# Fitting a minibinder to a Kyrpidia HEPN domain protein

An arginine stood out on a loop of the target, a HEPN domain protein from Kyrpidia, beside a helical surface of aromatic and acidic side chains. A 67-residue minibinder was modelled against this site. Every structure and outcome here was computed, and none was measured.

Target sequence: MRSKESIDRGVGPTCAKHIPYKDISQIARKDVRYWIQEAYEDISTAYFLKRAGKRKLESAFFAHLAVEKAIKSLVAQNTHEVPPKIHNLVELAKRAGLHTTQDQREFLLMLNVYEIEGRYPAERAKILARTPDSRFEEILEKASGFIQWCTQRIK

Starting binder: MELTPEHRRLKRIYKRKAERLLRRSDAGDISSDDFFDALYSYKKPGPNSPEEQYRALAKMDRLLENN

Predicted structure:
Amino acid sequence: MRSKESIDRGVGPTCAKHIPYKDISQIARKDVRYWIQEAYEDISTAYFLKRAGKRKLESAFFAHLAVEKAIKSLVAQNTHEVPPKIHNLVELAKRAGLHTTQDQREFLLMLNVYEIEGRYPAERAKILARTPDSRFEEILEKASGFIQWCTQRIK
Amino acid sequence: MELTPEHRRLKRIYKRKAERLLRRSDAGDISSDDFFDALYSYKKPGPNSPEEQYRALAKMDRLLENN
Repeated sequence: MRSKESIDRGVGPTCAKHIPYKDISQIARKDVRYWIQEAYEDISTAYFLKRAGKRKLESAFFAHLAVEKAIKSLVAQNTHEVPPKIHNLVELAKRAGLHTTQDQREFLLMLNVYEIEGRYPAERAKILARTPDSRFEEILEKASGFIQWCTQRIK
Repeated sequence: MELTPEHRRLKRIYKRKAERLLRRSDAGDISSDDFFDALYSYKKPGPNSPEEQYRALAKMDRLLENN
């Protein structure tokens, strides 16, 4: 009998609806394809880390990273420049020329917290103490939806 | 798909090592800080050179060897 450790690495069938549908091999620009592929891998990592419930903060940080890279794919596409080395998702969306809804902008603002405050042990403990498990589930669902929304805008 | 064969190979190695590090972190053999730092070193927004990726993998190896 195989151990449970040999099963799905968090990108299995139960996570398929959160994985963007688009076949990225059809994206002609190599830089755009690089960024969106990296985003897909990072959101998969976020779901993997959330499994078992021990890595919720690390999971949220990878969700931020995934969204950042998805937006950077559109910065590259829409400006034809190397995306700037910043982590502020709202600023990146503006640079990509994205017309985000209020709900999307509020999500991006909230997600920025996990990049800024996740670097130090004391800050991580404070975030975990004040953040219910349902918030981490919401983060992954909204991040996946936002990445899908970005993917639909890749030409 | 536009990653070089070397980048694809390094990514496969990273995924295997990341899974090993996770198991050791869950067992308490390495700290959560070290685990996170190692993963981030490889996955920080890029593009990252092969040299940067090799350095990140070497960091993962040191954590795996010191337990």

The binder's first two helices gathered around that arginine, target R55, and covered target F48, L49, F61 and F62. The following loop reached the target's acidic cluster of E38, E41 and D42. Each step changed the baseline, the best design so far.

## 1. Y14F

Binder Y14, in helix 1, only grazed target F62. With Y14F, the variant was expected to surpass the baseline in binding, and it became the new baseline. F14 made no steady contact, but binder Y40 moved from target F61 to I116, and binder D37 gained a salt bridge with target R124. The benefit was probably indirect.

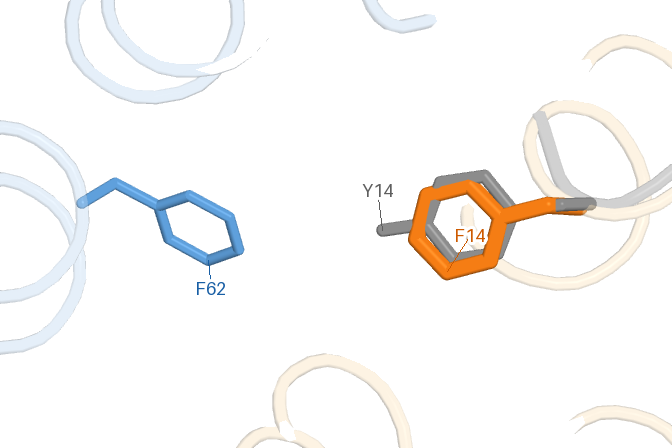
Y14F near target F62, with the old side chain gray, the new one orange and target residues blue. The close-ups each come from a single predicted structure, whose polar contacts are dashed; some don't hold up in repeat predictions, and the text doesn't count them.

## 2. H7T, R12A and K15L

None of these helix 1 residues held a steady target contact. Together, the changes were predicted to weaken binding greatly, and were dropped. The variant could not be placed reliably, and the earlier contacts offered no explanation.

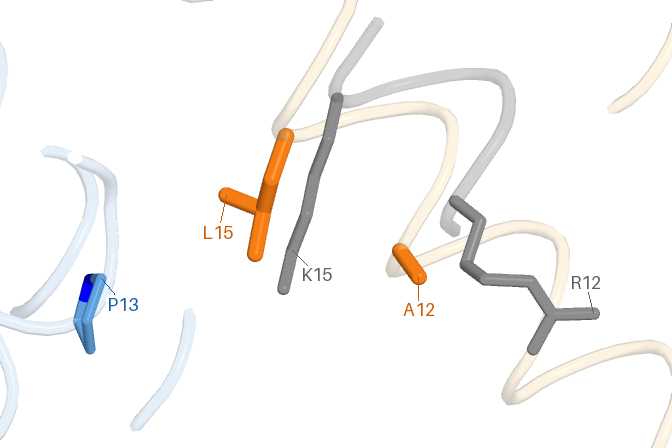
K15L and R12A, with target P13.

## 3. S32D

Binder S32, in helix 2, hydrogen-bonded to target R55. Once S32D was in the sequence, computed affinity was far lower, so serine stayed. Aspartate did form a salt bridge with R55, but nearby target E58 may have made another negative charge unwelcome.

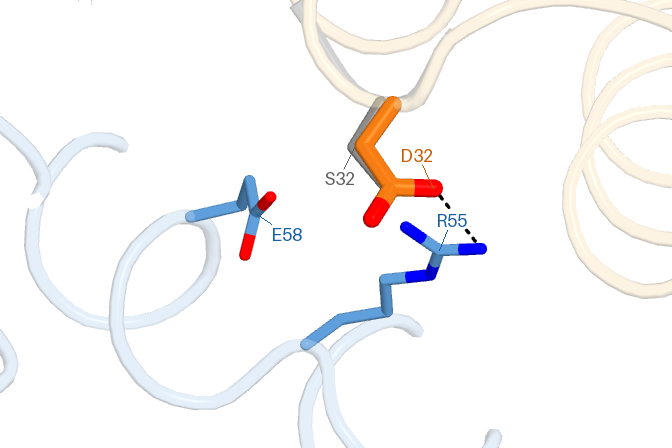
S32D with target R55 and E58.

## 4. L3V

Binder L3, in the N-terminal loop, brushed target Y34 and Q37. When L3V was introduced, the predicted verdict for binding was a large impairment, and the baseline stood. Valine rested against Q37, and helix 1 gained contacts with target F48 and A52, while binder P45 left target W35. These shifts did not explain so large a loss.

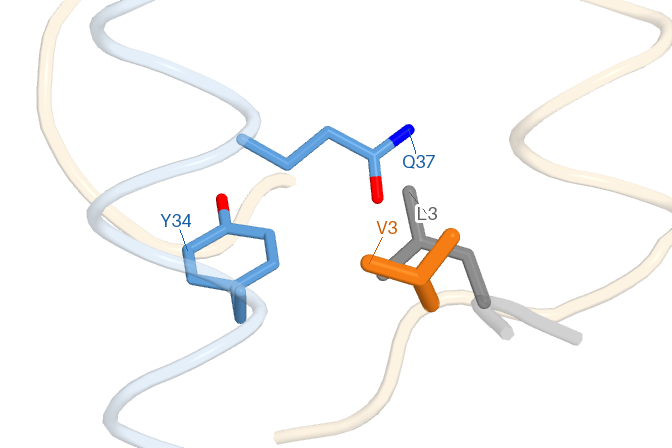
L3V with target Y34 and Q37.

## 5. M1H

Binder M1, at the chain's tip, had no steady partner. The M1H variant showed essentially unchanged predicted binding and was not adopted. Histidine found no partner either, which probably accounted for the indifference.

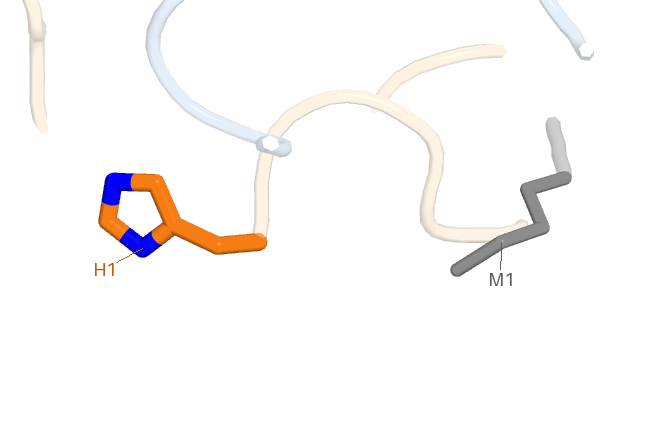
M1H, with the old binder laid onto the new pose and no target residue close enough to draw.

## 6. D26E and F36Y

Binder D26, in helix 1, formed a salt bridge with target R55, while F36, in helix 2, nestled among target E58, F61, F62 and I116. Given both changes, the variant was expected to fall far short of the baseline in binding, and was discarded. No dependable binding arrangement emerged. A hydroxyl may have suited that largely hydrophobic patch poorly, or the longer acid may have been misplaced.

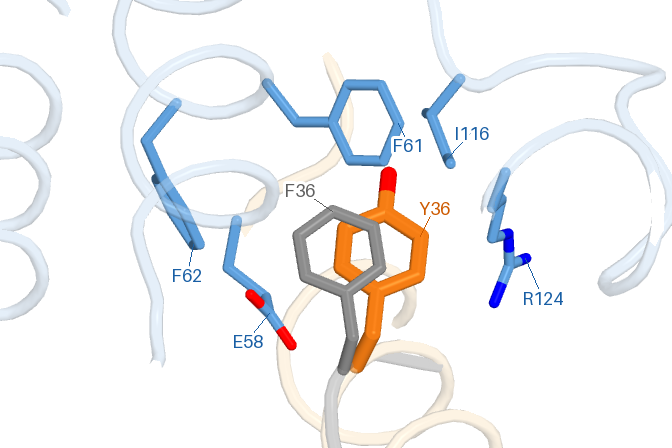
F36Y, laid onto the earlier design's pose, with target E58, F61, F62, I116 and R124.

## 7. E2F

Binder E2, in the N-terminal loop, had no steady contact in this baseline. E2F was predicted to weaken binding and was left behind. The ring lay against target K30, D31 and Y34, yet the added contact did not pay. Glutamate, which had paired with target K30 in the starting design, perhaps suited this charged edge better.

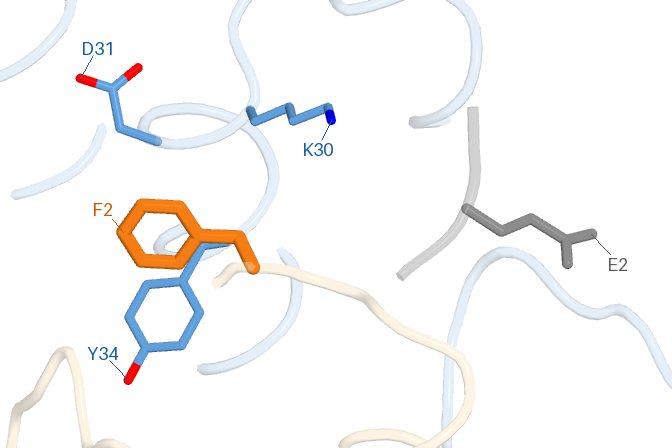
E2F with target K30, D31 and Y34, the old binder laid onto the new pose.

## 8. H7Y, K11Q and K43R

In binder helix 1, H7 lacked a steady partner and K11 formed salt bridges with target E38 and E41. Binder K43, in the loop after helix 2, paired with target E38, E41 and D42 and leaned on F62. With all three changes, computed affinity was far higher, and this variant became the baseline.

Y7 lay against target E38 and hydrogen-bonded to it, Q11 hydrogen-bonded to target E41, and binder K15 took up a salt bridge with E41. R43 bridged to target E38 and D42 and also bonded to the E38 backbone. A richer hydrogen-bond network was the likely reason, though this step could not divide the credit.

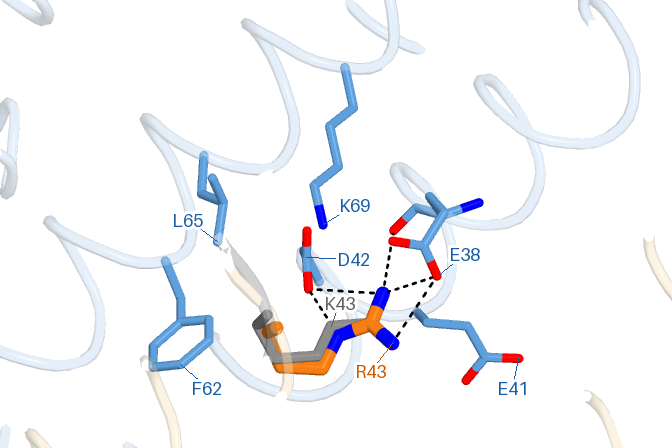
K43R with target E38, E41, D42, F62, L65 and K69.

## 9. D37E, Y40H and R43Y

In binder helix 2, D37 paired with target R124, while Y40 touched target L65 and I116 and hydrogen-bonded to E117. Binder R43 engaged the acidic cluster. The predicted verdict on these changes was a severe impairment of binding, and none was kept. The binder's placement became uncertain. Losing the positive charge at 43 was a plausible cause, but no change was isolated.

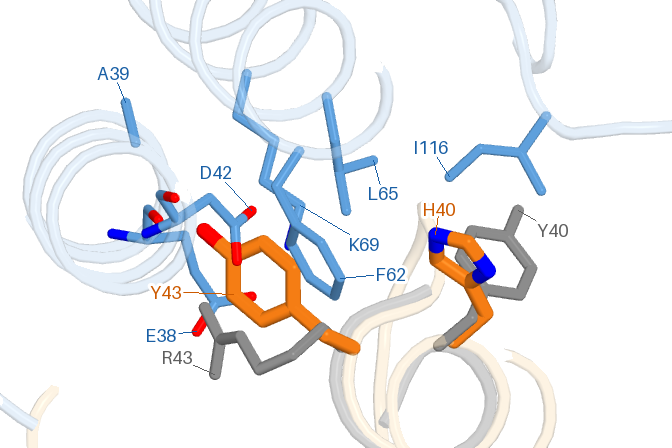
R43Y and Y40H, laid onto the earlier design's pose, with target E38, A39, D42, F62, L65, K69 and I116.

## 10. R43K

Binder R43 held target D42 and both the side chain and backbone of E38. The R43K variant showed reduced predicted binding, so arginine remained. Lysine kept the D42 salt bridge but lost E38, and binder Q11 lost its hydrogen bond to target E41. Charge alone was apparently insufficient: arginine's broad guanidinium group can bond in several directions at once.

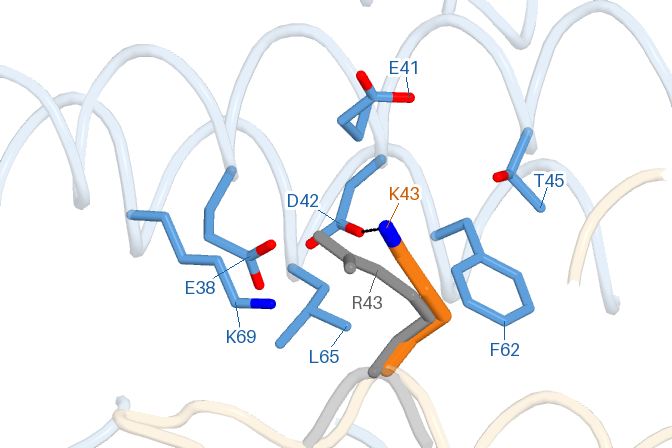
R43K with target E38, E41, D42, T45, F62, L65 and K69.

## 11. A18L, D26G and R43V

Binder A18, in helix 1, skimmed target F48, while D26 and R43 paired with target R55 and the acidic cluster, respectively. Given these changes, binding was expected to fall well below the baseline's, and they were rejected. The binder sat differently, with L18 on target F62, V43 on target F61 and L65, and G26 without a steady partner. Hydrophobic contact apparently could not replace the lost salt bridges.

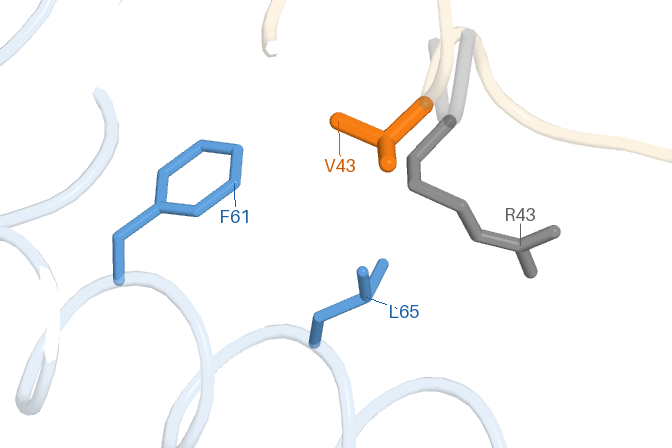
R43V with target F61 and L65, the old binder laid onto the new pose.

## 12. L3V and S25A

Binder L3 now lay against target R33, Y34 and Q37, and S25, in helix 1, hydrogen-bonded to target R55. The pair was predicted to strengthen binding and entered the baseline. V3 touched target I24, Y34 and Q37, while A25 barely reached R55. Binder A18 settled onto target F48, and binder L39 onto target L49, suggesting a snugger fit. Since L3V alone had fared badly in step 4, its effect probably depended on S25A or on the changes from step 8.

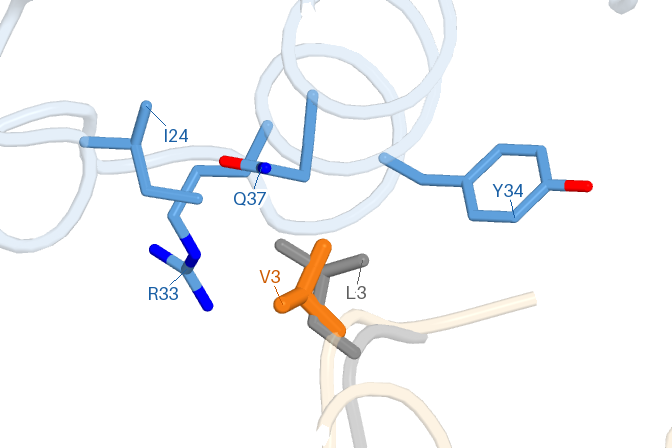
L3V with target I24, R33, Y34 and Q37.

## 13. M1A, F14I and R43K

Binder M1 now touched target Y34, F14 grazed target T45, and R43 still held target E38 and D42. With these changes in place, computed affinity was much lower, and the baseline stood. A1 kept Y34, I14 had no steady contact, and K43 again lost E38. Step 10 made lysine a suspect, though the other changes may have deepened the loss.

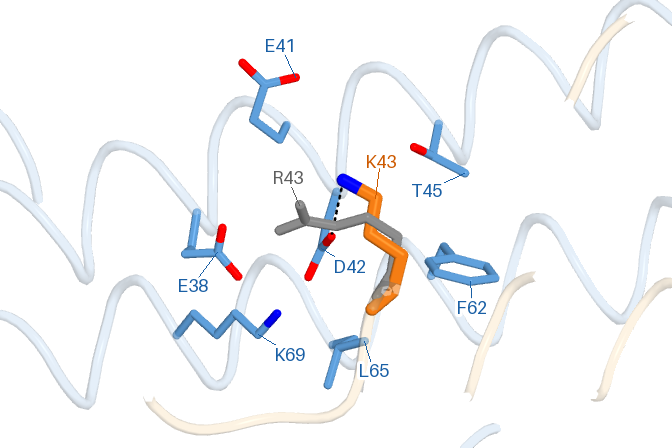
R43K with target E38, E41, D42, T45, F62, L65 and K69.

## 14. Q11E, L22E and S32Y

Binder Q11 and S32 hydrogen-bonded to target E41 and R55, respectively, while L22, in helix 1, lay against target F48, A52 and R55. The predicted verdict for binding was a large impairment, and the changes were set aside. E11 faced the like charges of target E38 and E41, E22 retained only F48, and Y32 leaned on target K54 and R55 without the hydrogen bond. Any of these could have contributed.

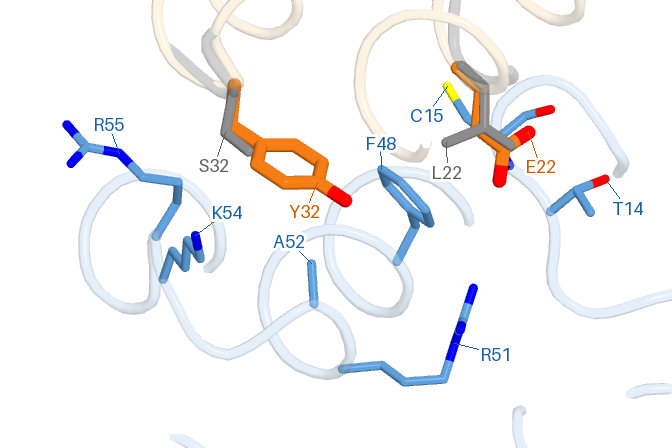
L22E and S32Y with target T14, C15, F48, R51, A52, K54 and R55, the old binder laid onto the new pose.

## 15. Y7H, Q11R and K15W

Binder Y7 lay along target Y34, Q37 and E38, while Q11 and K15 both engaged target E41. The variant showed reduced predicted binding and was not kept. R11 bridged to target E38 and E41, and W15 bonded to E41 and spread over target G12, P13, S44, T45 and F48. However, H7 held nothing steadily, and binder F36 and Y40 lost target I116. Those losses may have outweighed the gains.

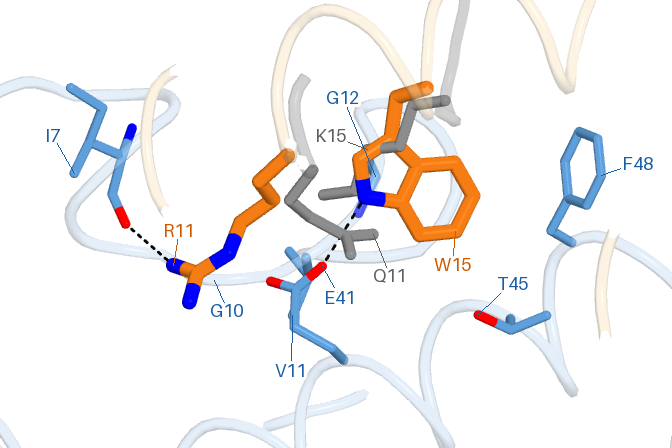
K15W and Q11R with target I7, G10, V11, G12, E41, T45 and F48.

## 16. M1P

Binder M1 rested on target Y34. Given M1P, the variant was expected to roughly equal the baseline in binding, so methionine stayed. Proline kept the Y34 contact, suggesting that this terminal position was undemanding.

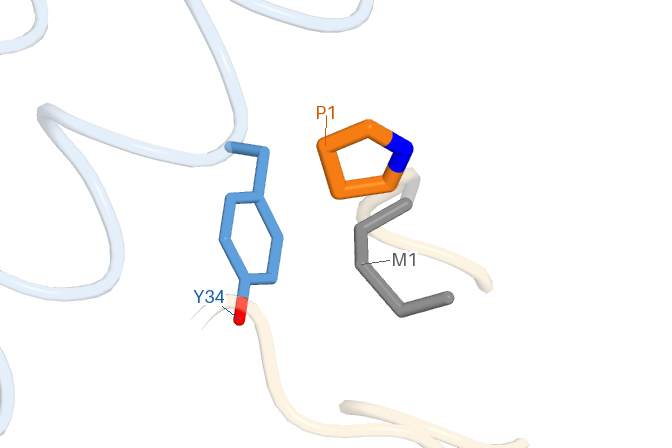
M1P with target Y34.

## What the predictions favored

The best design came from step 12. It carried L3V, H7Y, K11Q, Y14F, S25A and K43R, and its predicted binding far exceeded the starting design's, with a confidently modelled interface.

Final binder: MEVTPEYRRLQRIFKRKAERLLRRADAGDISSDDFFDALYSYRKPGPNSPEEQYRALAKMDRLLENN

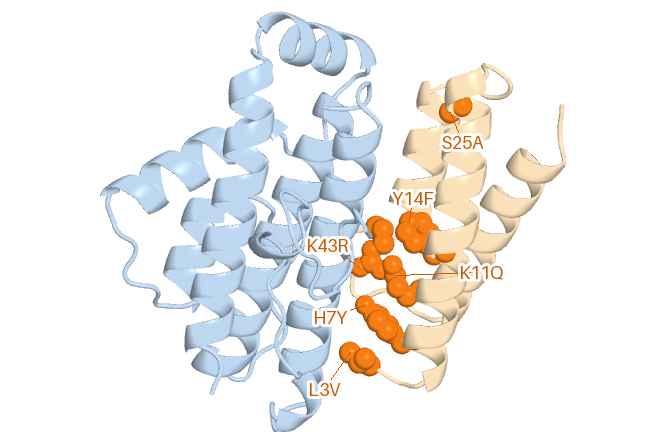
The final complex, with the target pale blue, the binder pale orange and side chains differing from the start as orange spheres.

At the target's acidic cluster, the predictions favored arginine at binder position 43, even over lysine. Beside it, they favored a combination of tyrosine at 7, glutamine at 11 and lysine at 15, supplying hydrogen-bond donors to target E38 and E41.

The hydrophobic center of the interface placed binder A18, L22, F35, F36 and L39 over target F48, L49, F61 and F62, with binder Y40 reaching target I116 and E117. These residues were never changed singly, so their individual importance remained an inference. Target R55 was best served by an acid at binder 26 and a small, neutral serine at 32, while the hydroxyl at 25 appeared dispensable.

The predictions argued against aspartate at binder 32 and phenylalanine at 2 and, less directly, against acids at 11 or 22 and an uncharged residue at 43. They favored matching each patch's charge and hydrogen-bonding needs over simply adding contacts.